Mutating a minibinder against a DUF4399 domain-containing protein

This site posed the problem of covering a scattered, largely nonpolar surface with one small protein. The target, a DUF4399 domain-containing protein from Verrucomicrobiota, presented a leucine-rich helix, a proline-rich loop dotted with charges, and further loops bearing aromatic residues.

Target sequence: MKRTLLAATALLCSVALAPAQDDKPEPPDPLNTPSPKGARAYIIGLRDGRTVKSPVTIRFGLKKMGVCPAGLFLPDTGHHHLLINMDASELDPKAPIPTIENKCLHYGKGQTEVTLDLPKGTHTLQLAFANFAHMLHKPAVISKKITITVE

Starting binder, 72 residues: QYIGLAIFFDSEEELLKFLEEVKENFEVEEVKESYDKKREVRKIRLKLPDGVDINGYIGENFFFVFIVIDLN

Backbone model:
Amino acid sequence: MKRTLLAATALLCSVALAPAQDDKPEPPDPLNTPSPKGARAYIIGLRDGRTVKSPVTIRFGLKKMGVCPAGLFLPDTGHHHLLINMDASELDPKAPIPTIENKCLHYGKGQTEVTLDLPKGTHTLQLAFANFAHMLHKPAVISKKITITVE
Amino acid sequence: QYIGLAIFFDSEEELLKFLEEVKENFEVEEVKESYDKKREVRKIRLKLPDGVDINGYIGENFFFVFIVIDLN
Repeated sequence: MKRTLLAATALLCSVALAPAQDDKPEPPDPLNTPSPKGARAYIIGLRDGRTVKSPVTIRFGLKKMGVCPAGLFLPDTGHHHLLINMDASELDPKAPIPTIENKCLHYGKGQTEVTLDLPKGTHTLQLAFANFAHMLHKPAVISKKITITVE
Repeated sequence: QYIGLAIFFDSEEELLKFLEEVKENFEVEEVKESYDKKREVRKIRLKLPDGVDINGYIGENFFFVFIVIDLN
């Protein structure tokens, strides 16, 4: 409580001196954030059908948007979630993307890659890019789903 | 230009408590409540001076405040 109010106070005090601008977009709606035309996520350097050894490094690619830590709003930014053995169609677009151990991983500090210990066998991987409130943009910014085999 | 900060809470009660503390410690020019039927989210907007809005969002399983500042 006290720290949360103090943080809000500091933010409010800092902006009290901000100048007005004539040219501005509408305020963001965390429940309905647009993505630019052609925005896409993709997995860098790991193609569908690859056989790899664990640990696996998965690098997060992004077009037409910027990576920003969760909670901070800037236009056309977000952060990555990684879906393992899960499809983006399973996500509820009306709610924040969940964090589910070993299945739906959250990279809210703006990480652009991860190295994971994956068990031997077949796994699917898919990226879902979320806004500052952990929700999908509209249209959704997601990657193609790829399948890899860990040996 | 807008900048903003989302703060997540574990419950509606904690979110509402935060909004009450804002009302107690800052001048609040307007309070608006609404319901987004499509998203099933209750919204509470506190309008403060100098282009500052504090917006509460209460969903079934998520509770957050979005503090947004108009730098213009």

All structures and binding effects were computed from modelled interfaces, not measured. Each design was compared with the reference, the best design up to that point.

K17W was predicted to preserve affinity. Lys17, on the binder's helix, had rested against target Met1, whereas tryptophan found no steady partner, and binder Tyr2 lost its packing on target Pro25. The lysine's contact apparently counted for little, and the starting design remained the reference.

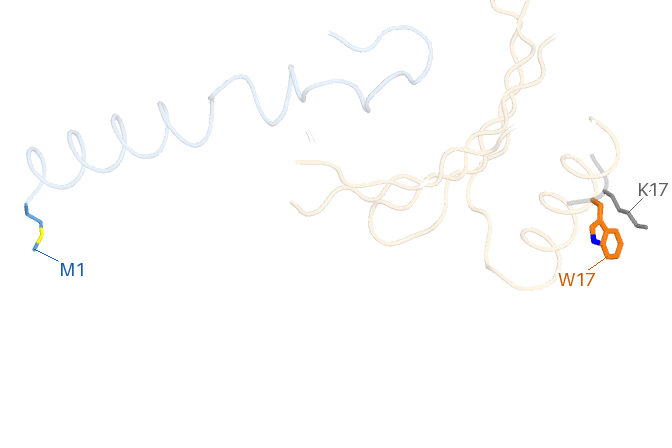
K17W beside target Met1, with the old side chain gray, the new one orange and target residues blue. These views use one predicted model apiece and draw its polar contacts as dashes; a bond that most other predictions lack is treated as absent in the text.

The R39F+V41M design was expected to bind about as tightly as the reference, though in a different pose. Binder Arg39, in a loop, had hydrogen-bonded to the backbone of target Leu31, and both it and binder Val41 had packed against that leucine. Phe39, whose side chain cannot donate such a bond, lay instead on target Pro27, Pro28 and Asp29, while Met41 only grazed Pro30. Neither mutation was kept.

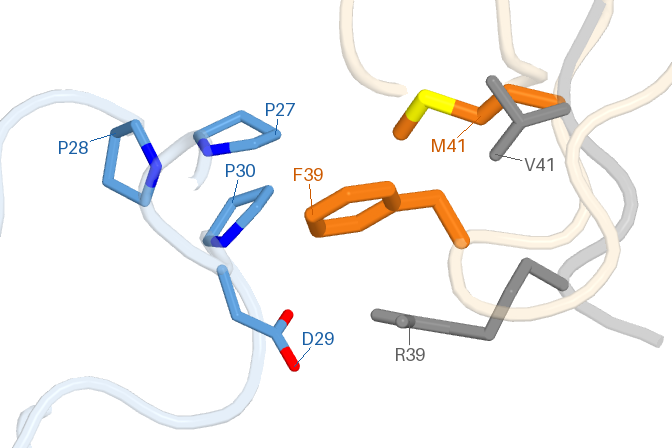
R39F+V41M near target Pro27, Pro28, Asp29 and Pro30, with the old binder laid onto the new pose.

For E21D+R39E, the modelled interface bound worse, and the pair was dropped. Binder Glu21 had packed on target Met1 and Leu5, and Arg39 had sat near the like charge of target Lys138. Glutamate might have seemed a better neighbor for that lysine, but the complex could not be placed reliably, leaving the cause unresolved.

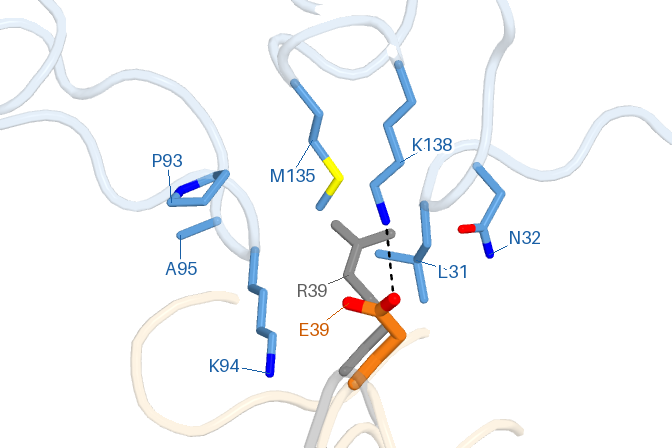
R39E with target Leu31, Asn32, Pro93, Lys94, Ala95, Met135 and Lys138.

E21S left predicted affinity about the same and was not retained. The short serine gave up the glutamate's packing on target Met1 and only brushed Leu5, suggesting that this helix position contributed little.

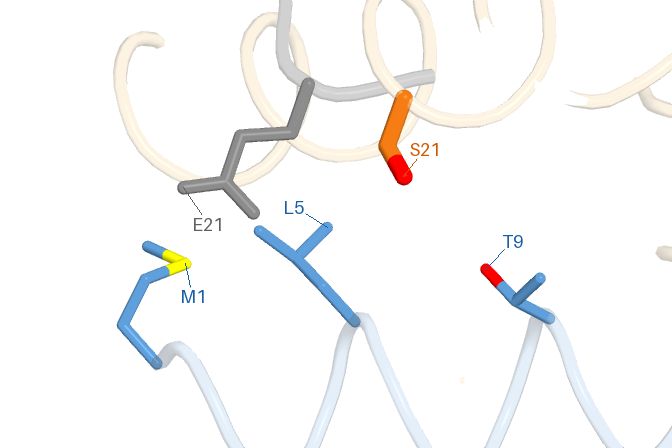
E21S with target Met1, Leu5 and Thr9.

The F18Y complex was computed to bind more tightly and became the reference. Phe18, on the binder's helix, had packed against target Thr4 and Ala8. In a shifted pose, tyrosine packed on target Leu5 and hydrogen-bonded to Thr9. Binder Ile7 and Phe9 also gained Leu5, and binder Tyr2 reached target Phe73. The added hydroxyl probably suited a polar spot on an otherwise greasy helix, although the repacking may have helped too.

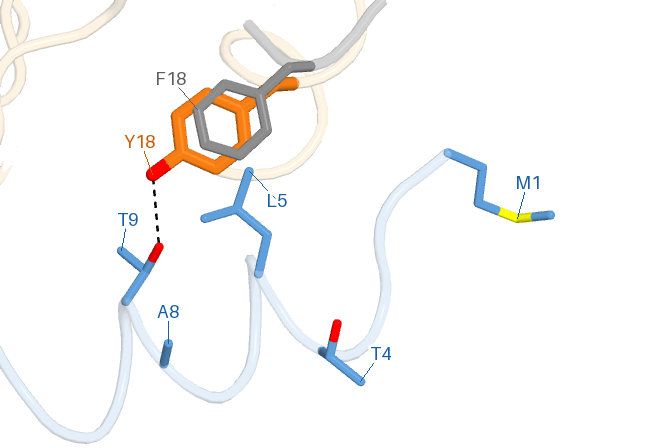
F18Y with target Met1, Thr4, Leu5, Ala8 and Thr9.

With I7M, the interface was predicted to bind worse, so isoleucine stayed. Both side chains packed on target Leu5 from the binder's first strand. Binder Ile67 gained target Thr9, but binder Phe8 lost target Pro96 and binder Phe26 lost target Cys13. The branched isoleucine may have held this region in place better than flexible methionine.

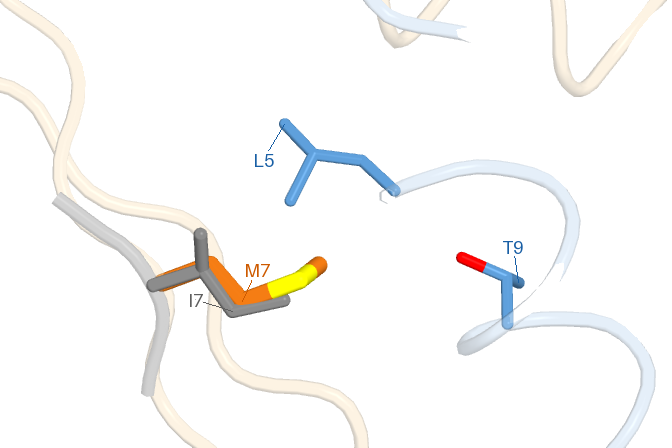
I7M with target Leu5 and Thr9.

F8R reduced predicted affinity and was rejected. The ring of binder Phe8, on the same strand, had covered target Pro96, Ala133 and His134, whereas arginine scarcely reached His134. A flexible, charged chain was probably a poor substitute on this mostly nonpolar patch.

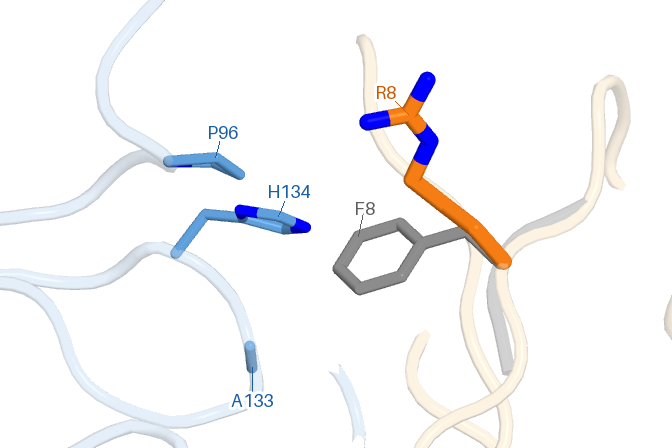
F8R with target Pro96, Ala133 and His134.

The Y2D design was expected to bind less tightly and was also set aside. Binder Tyr2 had lain along target Pro25 through Pro28, packed on Phe73 and hydrogen-bonded to the Pro25 backbone. Aspartate retained only Pro28, and binder Ala6 lost its packing on target Gly71. Aromatic rings stack well on prolines, and a small carboxylate apparently could not replace that surface.

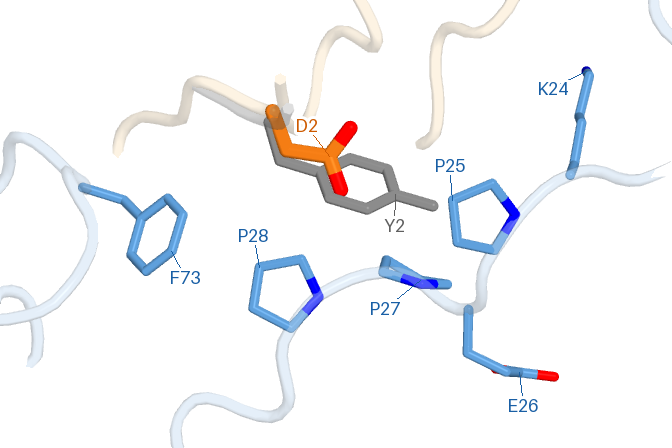
Y2D with target Lys24, Pro25, Glu26, Pro27, Pro28 and Phe73.

For R39Y, the computed interface bound better, giving a new reference. Tyrosine preserved the arginine's packing and backbone hydrogen bond with target Leu31, and exchanged contact with Asn32 for Lys94. The gain came despite binder Ala6 losing packing on target Gly71 and binder Phe62 losing target Met135. Tyrosine plausibly suited the position by combining a ring with a hydrogen-bond donor, which the earlier phenylalanine and glutamate lacked, though both had come with a second mutation.

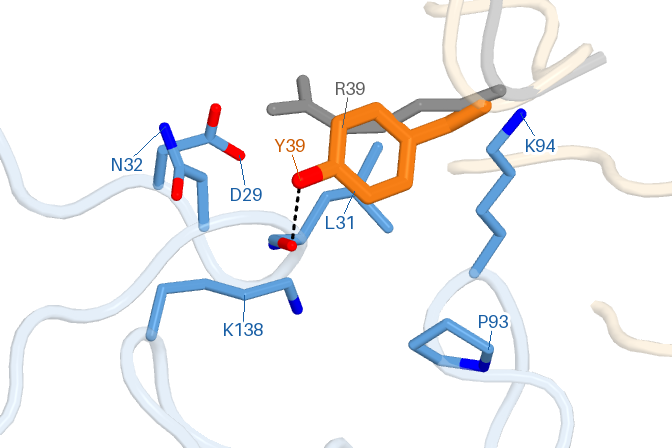
R39Y with target Asp29, Leu31, Asn32, Pro93, Lys94 and Lys138.

Y2F+F9V+N72H was predicted to enhance affinity, and all three mutations were carried forward. Binder Phe2 gave up the hydrogen bond to target Pro25 but packed along Pro25 through Pro28 and on Phe73. Binder Val9 merely skimmed target Met1 and Leu5, where phenylalanine had packed on Leu5. At the binder's end, His72 settled against target Gln21, whereas asparagine had grazed Ala18 and Pro19. Binder Tyr18 and Val68 also gained target Leu6 and Pro28, respectively. No single mutation could be credited, but the hydroxyl at position 2 appeared dispensable.

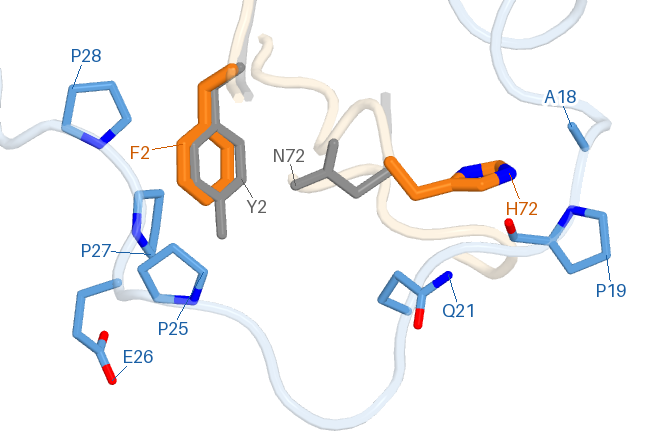
Y2F and N72H with target Ala18, Pro19, Gln21 and Pro25 through Pro28.

The D50S complex was modelled as binding about as tightly as the reference, which stood. In this binder loop, both aspartate and serine only skirted the target stretch from Ala16 to Ala20, consistent with a peripheral position. Binder Phe2 lost target Phe73 without evident cost.

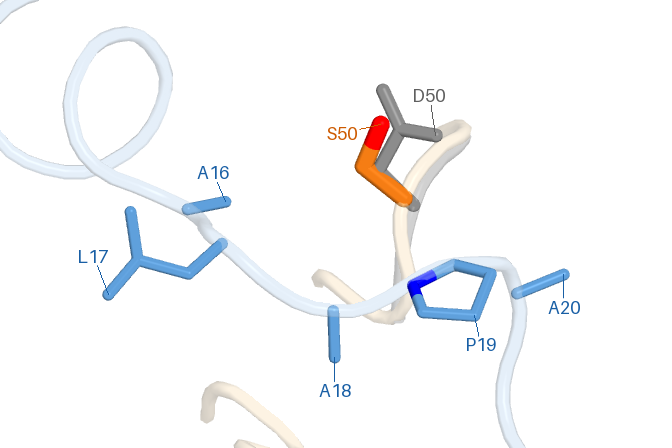
D50S with target Ala16, Leu17, Ala18, Pro19 and Ala20.

For E21Q+F26S, the predicted interface bound much as before, and the pair was not adopted. Binder Glu21 had packed on target Leu6, and binder Phe26, in a loop, on target Thr9, Ala10 and Cys13. Neither replacement held a steady contact, and binder Tyr18 also lost Leu6. The contacts did not explain why shedding this packing cost so little.

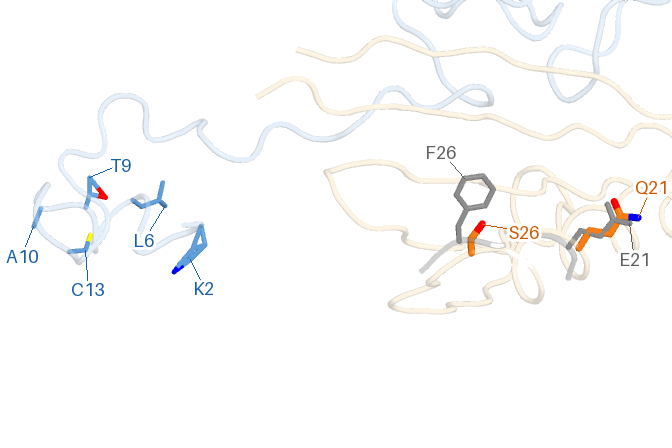
E21Q+F26S with target Lys2, Leu6, Thr9, Ala10 and Cys13.

K17T+I54H+F66Y sharply reduced predicted affinity and was discarded. No dependable pose emerged. Binder Lys17 had lain against the like-charged target Lys2, and binder Ile54 had just reached target Thr9. Phe66, on the binder's last strand, had nestled among target Pro28, Pro30, Phe73 and Phe132. A hydroxyl in that nonpolar cluster was a plausible liability, but histidine could equally have disturbed the binder's own packing, and neither was tested alone.

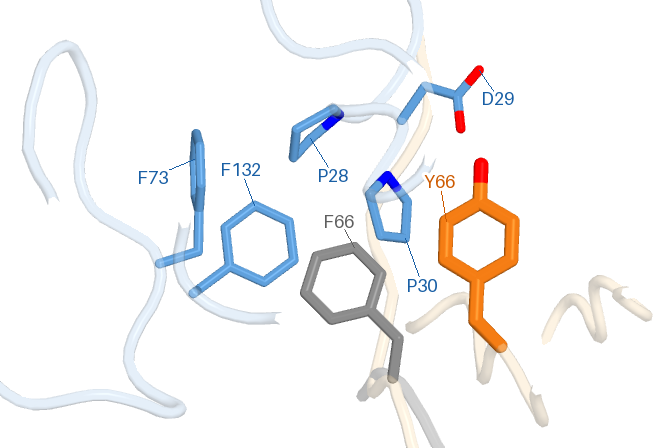
F66Y with target Pro28, Asp29, Pro30, Phe73 and Phe132, the variant laid onto the earlier design's pose.

The F2T+V52T design was computed to bind far less tightly and was rejected. Binder Thr2 made only glancing contact with target Pro28 and Phe73 through Pro75, abandoning the ring's packing along the prolines. Binder Thr52 packed on target Cys13, which valine had only grazed. Binder Val68 lost target Pro28, and a new salt bridge from binder Lys43 to target Asp29 did not compensate. Given Y2D, the missing ring was the likelier cause, although V52T was not isolated.

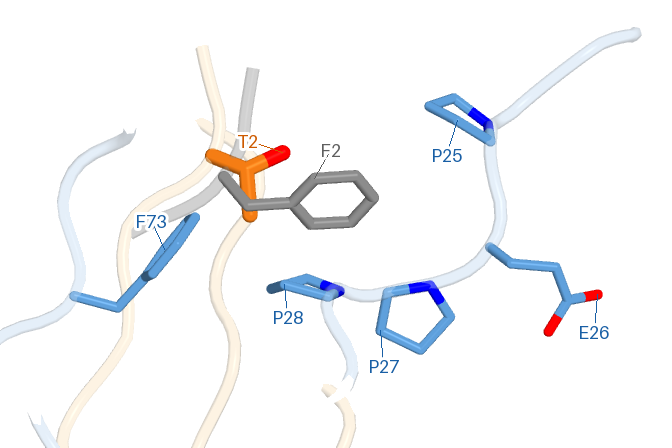
F2T with target Pro25, Glu26, Pro27, Pro28 and Phe73.

With N55I+Y57H, the modelled interface bound better, and both mutations entered the reference. On the binder's fourth strand, Ile55 brushed target Pro27 where asparagine had no steady contact, and His57 retained the tyrosine's packing on target Pro30 and Leu31. Binder Lys43 and Arg45 formed salt bridges with target Asp29 and Glu26, respectively, although binder Asp36 also approached the like-charged Asp29, and binder Glu21 and Val68 lost packing. The gain may have come from this resettling against the acidic residues, and could not be assigned to either mutation.

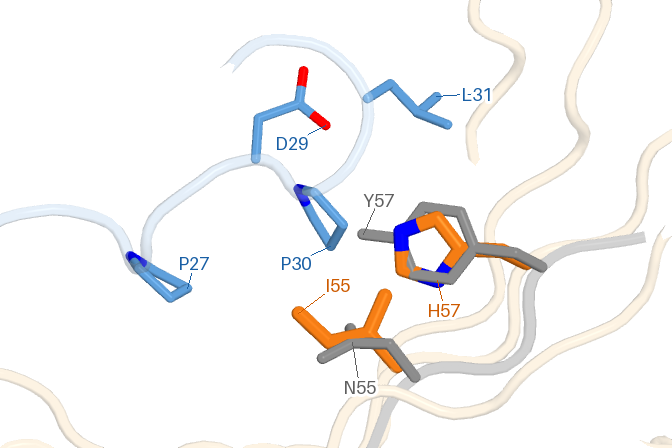
N55I+Y57H with target Pro27, Asp29, Pro30 and Leu31.

I3V was predicted to preserve affinity and was not kept. Either side chain at this position on the binder's first strand made only marginal contact with target Phe73 and Leu74, so the lost carbon probably mattered little.

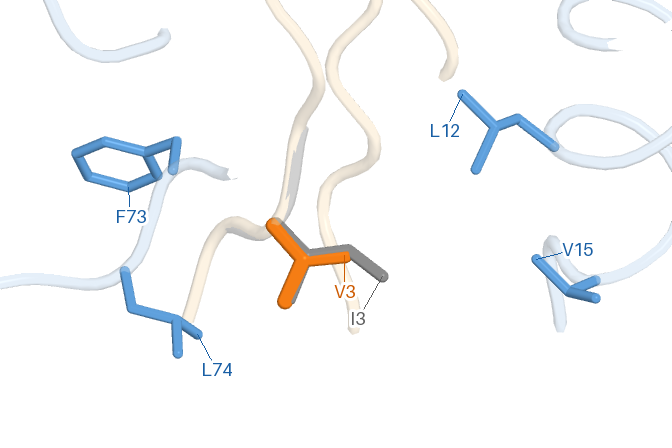
I3V with target Leu12, Val15, Phe73 and Leu74.

The best design overall carried Y2F+F9V+F18Y+R39Y+N55I+Y57H+N72H. It was predicted to bind far better than the starting binder, with a confidently modelled interface.

Final binder: QFIGLAIFVDSEEELLKYLEEVKENFEVEEVKESYDKKYEVRKIRLKLPDGVDIIGHIGENFFFVFIVIDLH

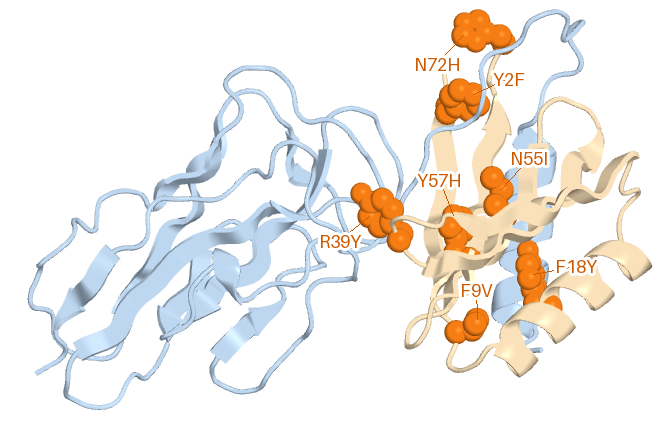
The final complex, with the target pale blue, the binder pale orange and side chains that differ from the start as orange spheres.

The predictions favored aromatic rings on this target's prolines, at binder position 2 along target Pro25 through Pro28 and at binder position 8 over target Pro96, Ala133 and His134. They favored tyrosine where packing and a hydrogen bond were both available, at binder position 18 against target Leu5 and Thr9 and at binder position 39 against target Leu31. Isoleucine was preferred to methionine at binder position 7.

The final model also rested on features never tested alone: backbone hydrogen bonds from binder Gly4 and Ala6 to target Phe73 and Gly71, nonpolar packing by binder Phe62, Phe64 and Phe66, and salt bridges from binder Lys43 and Arg45. Binder positions 3, 21, 26 and 50 tolerated the substitutions tried, as did position 17 with tryptophan. The predictions argued against small polar or charged replacements for the rings at binder positions 2 and 8 and, less certainly, against an acid at position 39 or added polarity at positions 54 and 66.